Target, dihydrofolate reductase from Flammeovirgaceae: MVISMIAAVSENNIIGQDNKLVWNLPTDTQYYKDTVRNKTIIMGRKTAESPDMFFSKKRNILITRKENYQKENFEVTSGLEEALKLTDDNEEVIITGGGQIYKMGMEVADRLYITRVHTEIEGDTSFPMIDPKIWKVTSERKLEANEKNEYSFSFLIYERI

Starting design, a 92-residue minibinder: QSDEEAVAVFEGPAAREAIRGYLRDLTEALRQFEARGLEENAYYQKVDGAREALRRKEITNAETATYDYEQVMFKAREELAKQIAEEAEANQ

Predicted structure:
């Protein structure tokens, strides 16, 4: 089993505000959709309730501490350990947010799909620090801002050392 | 731009019939939001964006179109159901 996380993150580690994305990057949106579409994905309740969220065609797992919470198209669990027990040993599982779930996932993740958005921006939700003693960039592709993508950004893949 | 122009870019009668259905459902969802004055709702904007992407021929792959349609419609139907329930409770 490979445990991955996927996020678009500003230079100052912002991933959102008011449970919404803080930028419009259609090229990154498509990359995200292609990455998660056929994978088991794990997310927190706030992310699952966001209009910016995307379902996987394979499996959607939700983490919440709310009792008796139900949401169609999701298997509801009480924590990351329970969520990971639902997954197969031979699959890649992708944590898609939000901030608290990324913080828990950083302890166990093997891979990070990070879109580094080359701006500093205001927001209320941050991605955990990516420690360079633990994580190594193994792939990088930079894209410039254009008429469709508001900022320049880099698709990064980090592997745990 | 007519919906039939958008449908014509897809190959095969099954894909065209599916896309035609998606455009009808997206339009009806927008109408339901509008009837409630919800044009600034984030889910309205997502449905509108999905319909416009098809009308502008920005999506020409049927599998992609189906995935995008399912993403927005599931969320929109859930939001509309929530709004209707809140209206019913407020009228008690």
């Amino acid at each position: 089993m490979v445990i991955s996380m996927i996020a678009a993150v500003s230079e100052n580690n912002i991933i959102g505000q008011d449970n919404k994305l803080v930028w419009n990057l259609p090229t990154d949106t498509q990359y995200y959709k292609d990455t998660v579409r056929n994978k088991t994905i794990i997310m927190g309740r706030k992310t699952a309730e966001s209009p910016d969220m995307f379902f996987s065609k394979k499996r959607n797992i939700l983490i919440t501490r709310k009792e008796n919470y139900q949401k169609e198209n999701f298997e509801v669990t009480s924590g990351l350990e329970e969520a990971l027990k639902l997954t197969d040993d031979n699959e890649e599982v992708i944590i898609t947010g939000g901030g608290q779930i990324y913080k828990m996932g950083m302890e166990v993740a093997d891979r990070l799909y990070i879109t580094r958005v080359h701006t500093e921006i205001e927001g209320d939700t941050s991605f955990p620090m990516i420690d360079p003693k633990i994580w190594k960039v193994t792939s990088e592709r930079k894209l410039e801002a254009n008429e469709k993508n508001e900022y320049s950004f880099s698709f990064l893949i980090y592997e745990r050392i | 731009q007519s919906d039939e122009e958008a449908v014509a870019v897809f190959e095969g009668p099954a894909a065209r019939e599916a896309i035609r259905g998606y455009l009808r459902d997206l339009t009806e969802a927008l109408r339901q939001f509008e009837a409630r004055g919800l044009e600034e709702n984030a889910y309205y904007q997502k449905v509108d964006g999905a319909r416009e992407a098809l009308r502008r021929k920005e999506i020409t792959n049927a599998e992609t179109a189906t995935y995008d349609y399912e993403q927005v419609m599931f969320k929109a139907r859930e939001e509309l159901a929530k709004q209707i329930a809140e209206e019913a409770e407020a009228n008690q």

The target site combines helical residues, including Lys33 and Arg37, with the loop stretches Ser50–Lys57 and Lys71–Phe74. The binder meets it with helices 3 and 4. All structures and outcomes here come from computation, with nothing measured.

Every change is in the binder. Each variant is compared with its parent, the best design up to that point.

## Variant 1

Q: How do p.Ala42Tyr and p.Lys75Arg fare?

A: The variant ranks far worse, and the model cannot place it reliably. In the parent, Ala42 rests on target Pro51, while Lys75 hydrogen-bonds to the target backbone at Pro51 and Met53. Either larger side chain might crowd this loop.

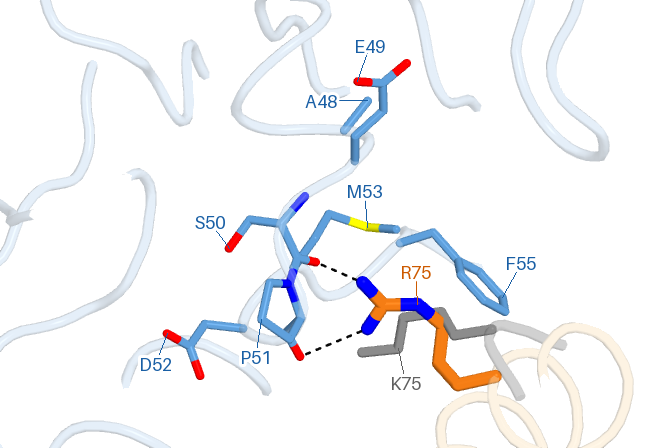
p.Lys75Arg near target Pro51, Met53 and Phe55, with the old side chain gray, the new one orange and target residues blue. Only one of the repeated predictions is pictured each time, with dashes for its possible hydrogen bonds; the text follows the consensus of the predictions, so the two can differ.

## Variant 2

Q: What follows from p.Asp68Asn with p.Glu78Leu?

A: Binding is much less likely, by the model, and the pose is uncertain. Asp68 and Glu78 on helix 4 form salt bridges with target Lys33 and Lys71, respectively. Neutral replacements can form neither, which may explain the drop.

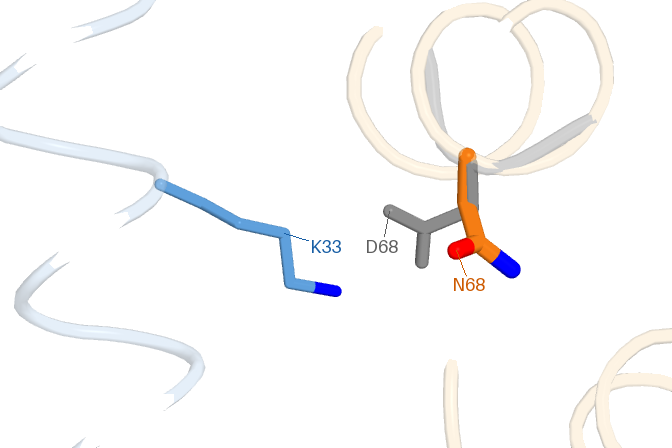
p.Asp68Asn beside target Lys33, overlaid on the parent's pose.

## Variant 3

Q: What do p.Glu63Tyr and p.Gln71Leu do?

A: They are predicted to be strongly deleterious, leaving no dependable placement. Glu63 only grazes target Lys57, but Gln71 lies against target Phe54 and Phe55 and hydrogen-bonds to the latter's backbone. Leucine's side chain cannot supply that bond.

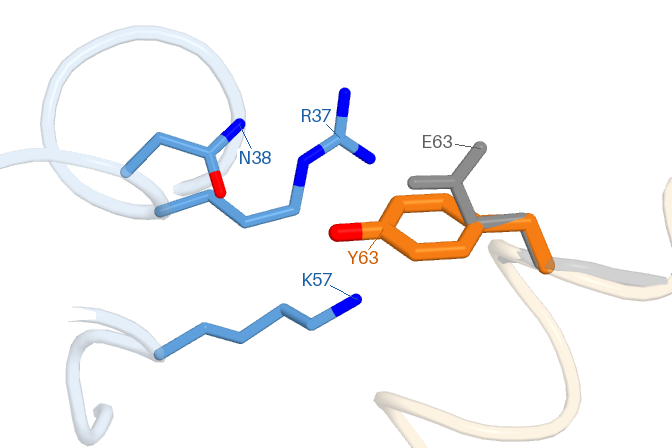
p.Glu63Tyr near target Arg37 and Lys57, overlaid on the parent's pose.

## Variant 4

Q: How does p.Gln71Glu combine with p.Lys75Arg?

A: The pair underperforms badly in silico, with no settled pose. Glutamate keeps glutamine's shape but trades its hydrogen-bond donor for a negative charge beside the target's phenylalanines. Arg75 could also be responsible.

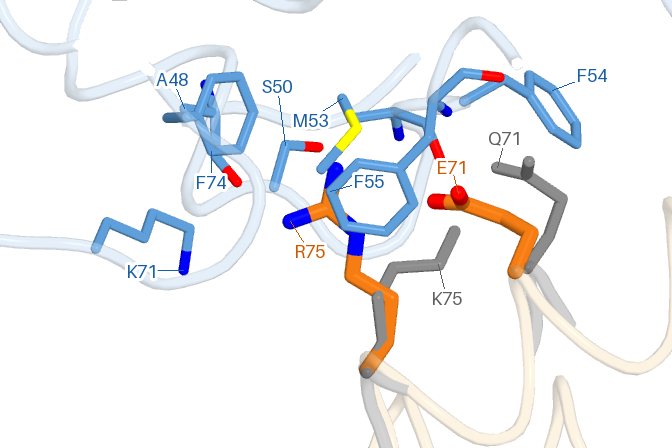
p.Gln71Glu and p.Lys75Arg near target Met53, Phe54 and Phe55, overlaid on the parent's pose.

## Variant 5

Q: What is the effect of p.Phe74Tyr?

A: It ranks better and becomes the parent. The binder's Phe74 lay against target Phe55, Glu72 and Asn73. Tyrosine keeps these contacts, reaches target Lys71 and hydrogen-bonds to the backbone of target Glu72. The added hydroxyl probably anchors a ring that already fits.

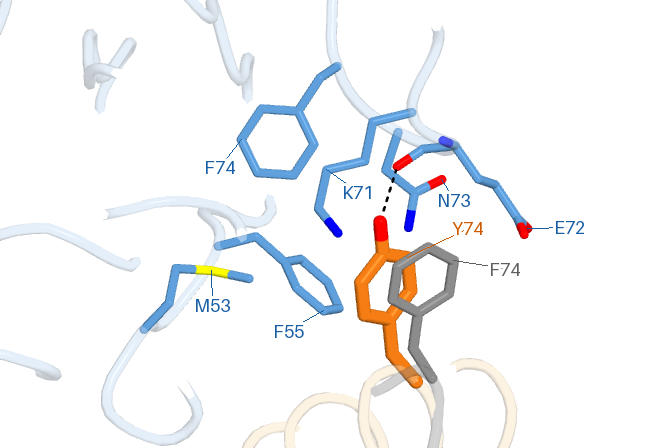
p.Phe74Tyr among target Phe55, Lys71, Glu72 and Asn73.

## Variant 6

Q: What happens with p.Glu58Arg, p.Tyr67Arg and p.Gln71Lys?

A: The variant ranks much worse and cannot be positioned with confidence. Glu58, in a binder loop, has no lasting target contact. Tyr67, however, lies against target Lys33, Arg37 and Lys57 and bonds to the backbone of target Phe55. New positive charges at 67 and 71 plausibly repel this basic patch.

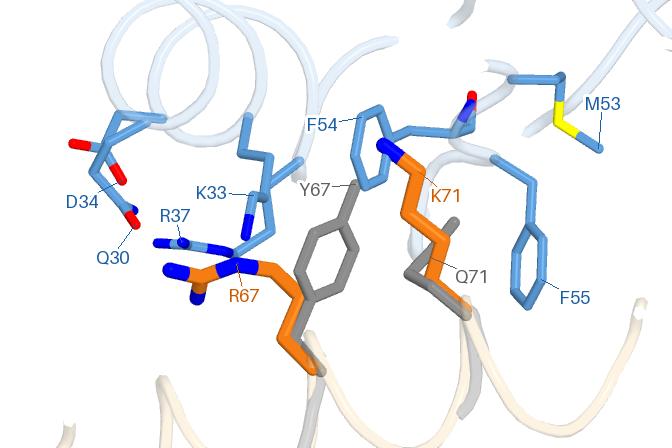
p.Tyr67Arg and p.Gln71Lys near target Lys33, Arg37 and Phe55, overlaid on the parent's pose.

## Variant 7

Q: How do p.Glu58Gln, p.Asp68Lys and p.Gln71Ile perform?

A: By the model, this variant is far less likely to bind, and its placement is unresolved. Lys68 would face target Lys33 with a like charge, and Ile71 cannot make glutamine's hydrogen bond. Either could contribute.

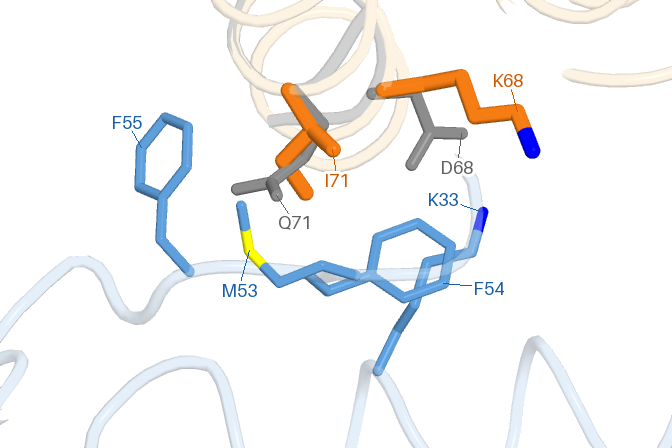
p.Asp68Lys and p.Gln71Ile near target Lys33, Phe54 and Phe55, overlaid on the parent's pose.

## Variant 8

Q: What comes of p.Tyr67Val with p.Gln71Met?

A: The combination is predicted to be highly deleterious, and no reliable complex emerges. Both original residues hydrogen-bond to the backbone of target Phe55. Their nonpolar replacements are poorly equipped for this, and valine also gives up tyrosine's broad surface.

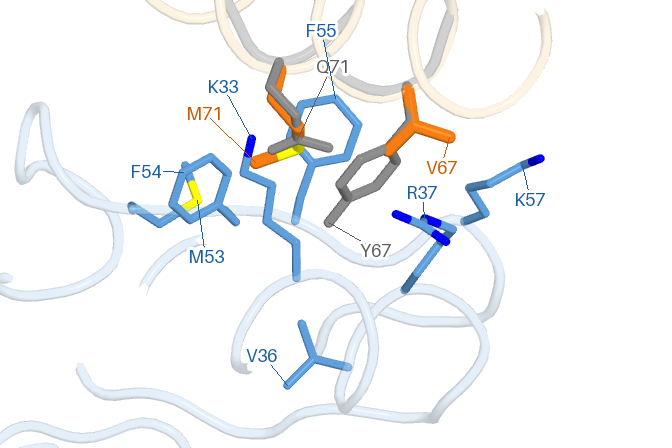
p.Tyr67Val and p.Gln71Met near target Lys33, Arg37 and Phe55, overlaid on the parent's pose.

## Variant 9

Q: Where do p.Asp68Asn and p.Glu78Tyr leave the design?

A: It ranks far worse, without a trustworthy pose. As in variant 2, the acids paired with target Lys33 and Lys71 are both removed. Tyrosine apparently cannot compensate, though the cost of each change is unknown.

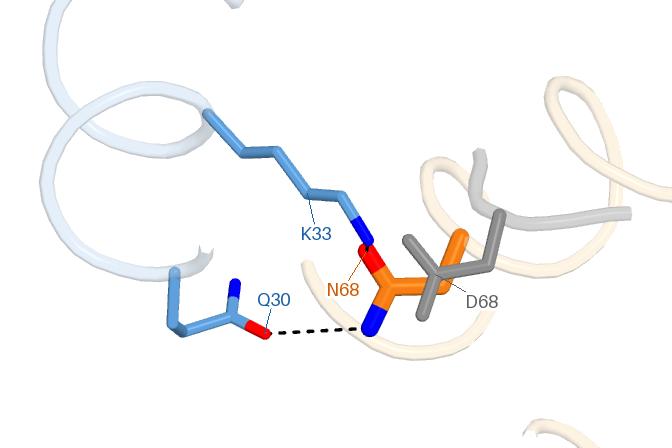
p.Asp68Asn near target Gln30 and Lys33.

## Variant 10

Q: What results from p.Tyr43Phe, p.Asp48Tyr and p.Gln71Asn?

A: The variant outperforms its parent in silico, and all three changes carry forward. Phe43 loses tyrosine's bond to the backbone of target Glu49 but contacts target Ser50 as well as Pro51. Position 48 has no steady contact before or after. Asn71, a shorter amide, preserves glutamine's packing and backbone bond.

Elsewhere, Lys46, Tyr67 and Lys75 gain packing against target Asp52, Phe54 and Met53, respectively, while Tyr74 leaves target Asn73. This suggests a snugger fit, but no single change can be credited.

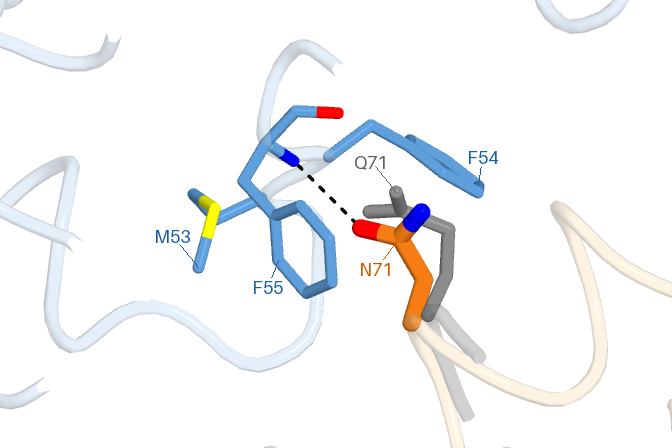
p.Gln71Asn beside target Met53, Phe54 and Phe55.

## Variant 11

Q: How do p.Asp68Lys, p.Glu70Met and p.Glu78Asp fare?

A: They underperform severely in silico, and the binding arrangement is uncertain. Lys68 reverses the charge facing target Lys33, and the shorter Asp78 may fall short of target Lys71. Glu70 only brushes target Phe55 and Lys57, so its part is unclear.

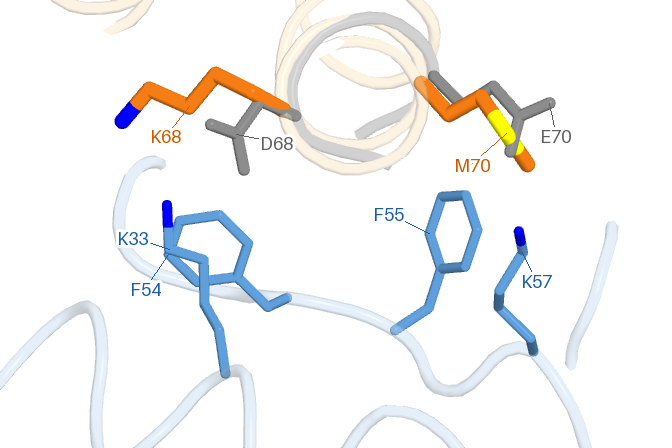
p.Asp68Lys and p.Glu70Met near target Lys33, Phe55 and Lys57, overlaid on the parent's pose.

## Variant 12

Q: What does p.Phe43Glu do?

A: It makes binding far less likely, by the model, which finds no convincing pose. Phe43 covers target Ser50 and Pro51. Glutamate probably suits this spot poorly, lacking a ring to lay on proline and bringing negative charge near target Glu49.

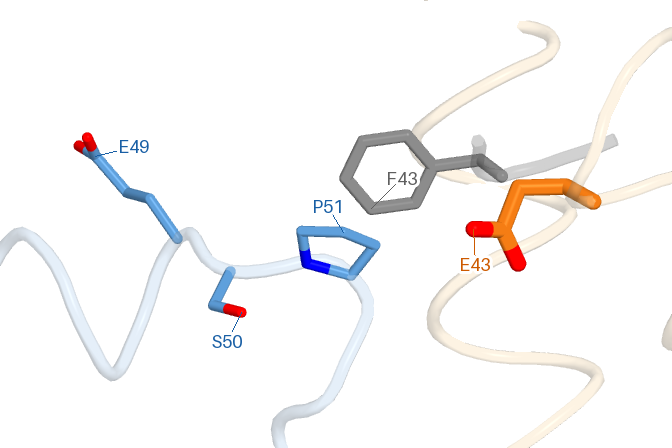
p.Phe43Glu near target Glu49, Ser50 and Pro51.

## Variant 13

Q: What is the effect of p.Glu70Arg?

A: The change is predicted to be strongly deleterious. Glutamate's light contacts with target Phe55 and Lys57 disappear, and Tyr67 leaves target Phe54, although Glu63 gains a salt bridge with target Lys57. These shifts hardly explain so large a drop. Losing negative charge near that lysine may matter.

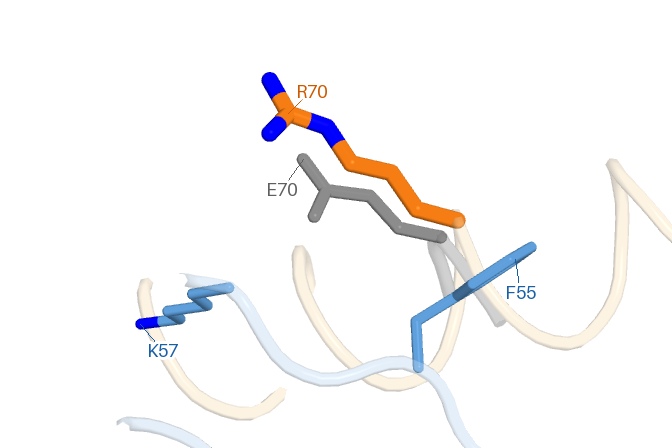
p.Glu70Arg near target Phe55 and Lys57.

## Variant 14

Q: How does p.Phe43Leu compare with the parent?

A: It ranks worse. Leucine keeps the contact with target Pro51 but loses Ser50. Tyr67 also leaves target Phe54, while Tyr74 regains target Asn73. Since leucine costs less than glutamate, nonpolar character seems to help here, and an aromatic ring more so.

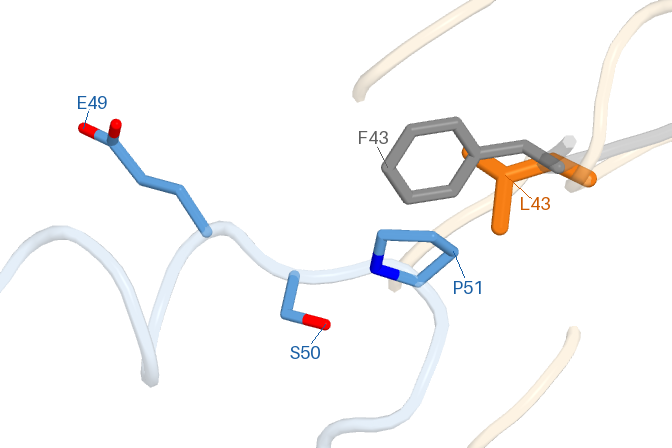
p.Phe43Leu near target Glu49, Ser50 and Pro51.

## Variant 15

Q: What follows from p.Glu70Trp with p.Asn71Val?

A: The variant underperforms by a wide margin in silico and has no dependable pose. Valine lacks the amide that bonds to the backbone of target Phe55. Tryptophan meanwhile replaces an acid near target Lys57 with a bulky ring.

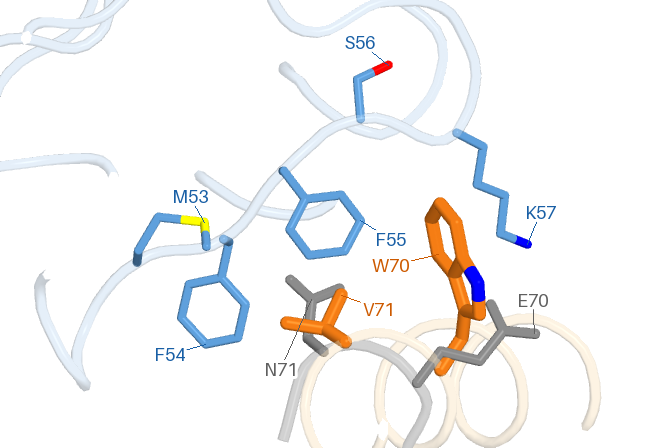
p.Glu70Trp and p.Asn71Val near target Phe54, Phe55 and Lys57.

## Variant 16

Q: What happens with p.Glu70Lys and p.Asn71Ser?

A: Predicted binding is much less likely, and the placement is doubtful. Serine is polar but may be too short to reach target Phe55. Lysine repeats the charge reversal of variant 13, so position 70 alone could account for the result.

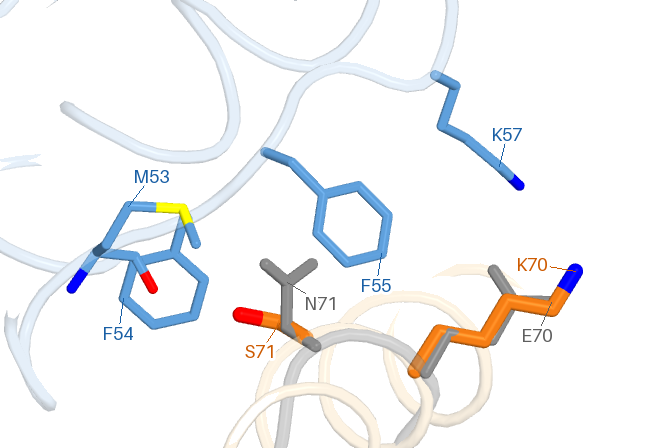
p.Glu70Lys and p.Asn71Ser near target Phe54, Phe55 and Lys57, overlaid on the parent's pose.

## Variant 17

Q: How do p.Ala42Asp and p.Thr64Glu perform?

A: They are predicted to be beneficial, and both are kept. Asp42 retains alanine's contact with target Pro51 and adds a salt bridge to target Lys20. Thr64 only skimmed target Gln30 and Arg37, whereas Glu64 hydrogen-bonds to Gln30 and forms salt bridges with target Lys33 and Arg37. Tyr74 also regains target Asn73. The new charge pairs seem to outweigh Glu64's closeness to the like-charged target Asp34, though neither change is tested alone.

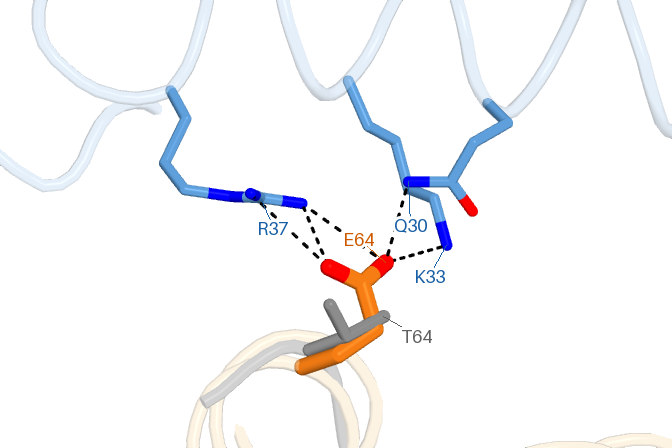
p.Thr64Glu beside target Gln30, Lys33 and Arg37.

## What the target wants

Variant 17 is the best design overall, ranking far better than the start, with a confidently modelled interface. It carries p.Ala42Asp, p.Tyr43Phe, p.Asp48Tyr, p.Thr64Glu, p.Gln71Asn and p.Phe74Tyr.

Final sequence: QSDEEAVAVFEGPAAREAIRGYLRDLTEALRQFEARGLEENDFYQKVYGAREALRRKEITNAEEATYDYENVMYKAREELAKQIAEEAEANQ

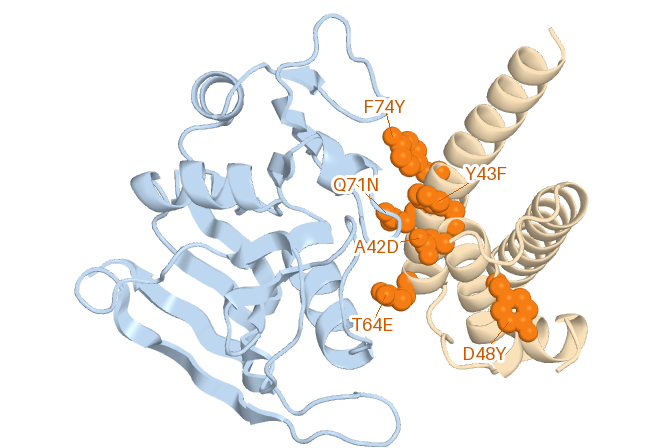
The final complex, with the target pale blue, the binder pale orange and side chains that differ from the start as orange spheres.

The predictions favor a binder that packs against the target's Pro51–Phe55 loop and hydrogen-bonds to its backbone. That means an aromatic ring at binder position 43, tyrosine at 67, an amide at 71 and lysine at 75, with Tyr74 also bonding to the backbone of target Glu72.

Around this core they favor complementary charges: binder Asp42 for target Lys20, Glu64 for Lys33 and Arg37, Asp68 for Lys33, Glu78 for Lys71, and Lys46 for Asp52.

They disfavor glutamate or leucine at binder position 43 and arginine at 70, each tested alone. On the weaker evidence of combined changes, they also argue against removing the acids at 68 and 78, replacing Tyr67 or Lys75, or putting anything but an amide at 71.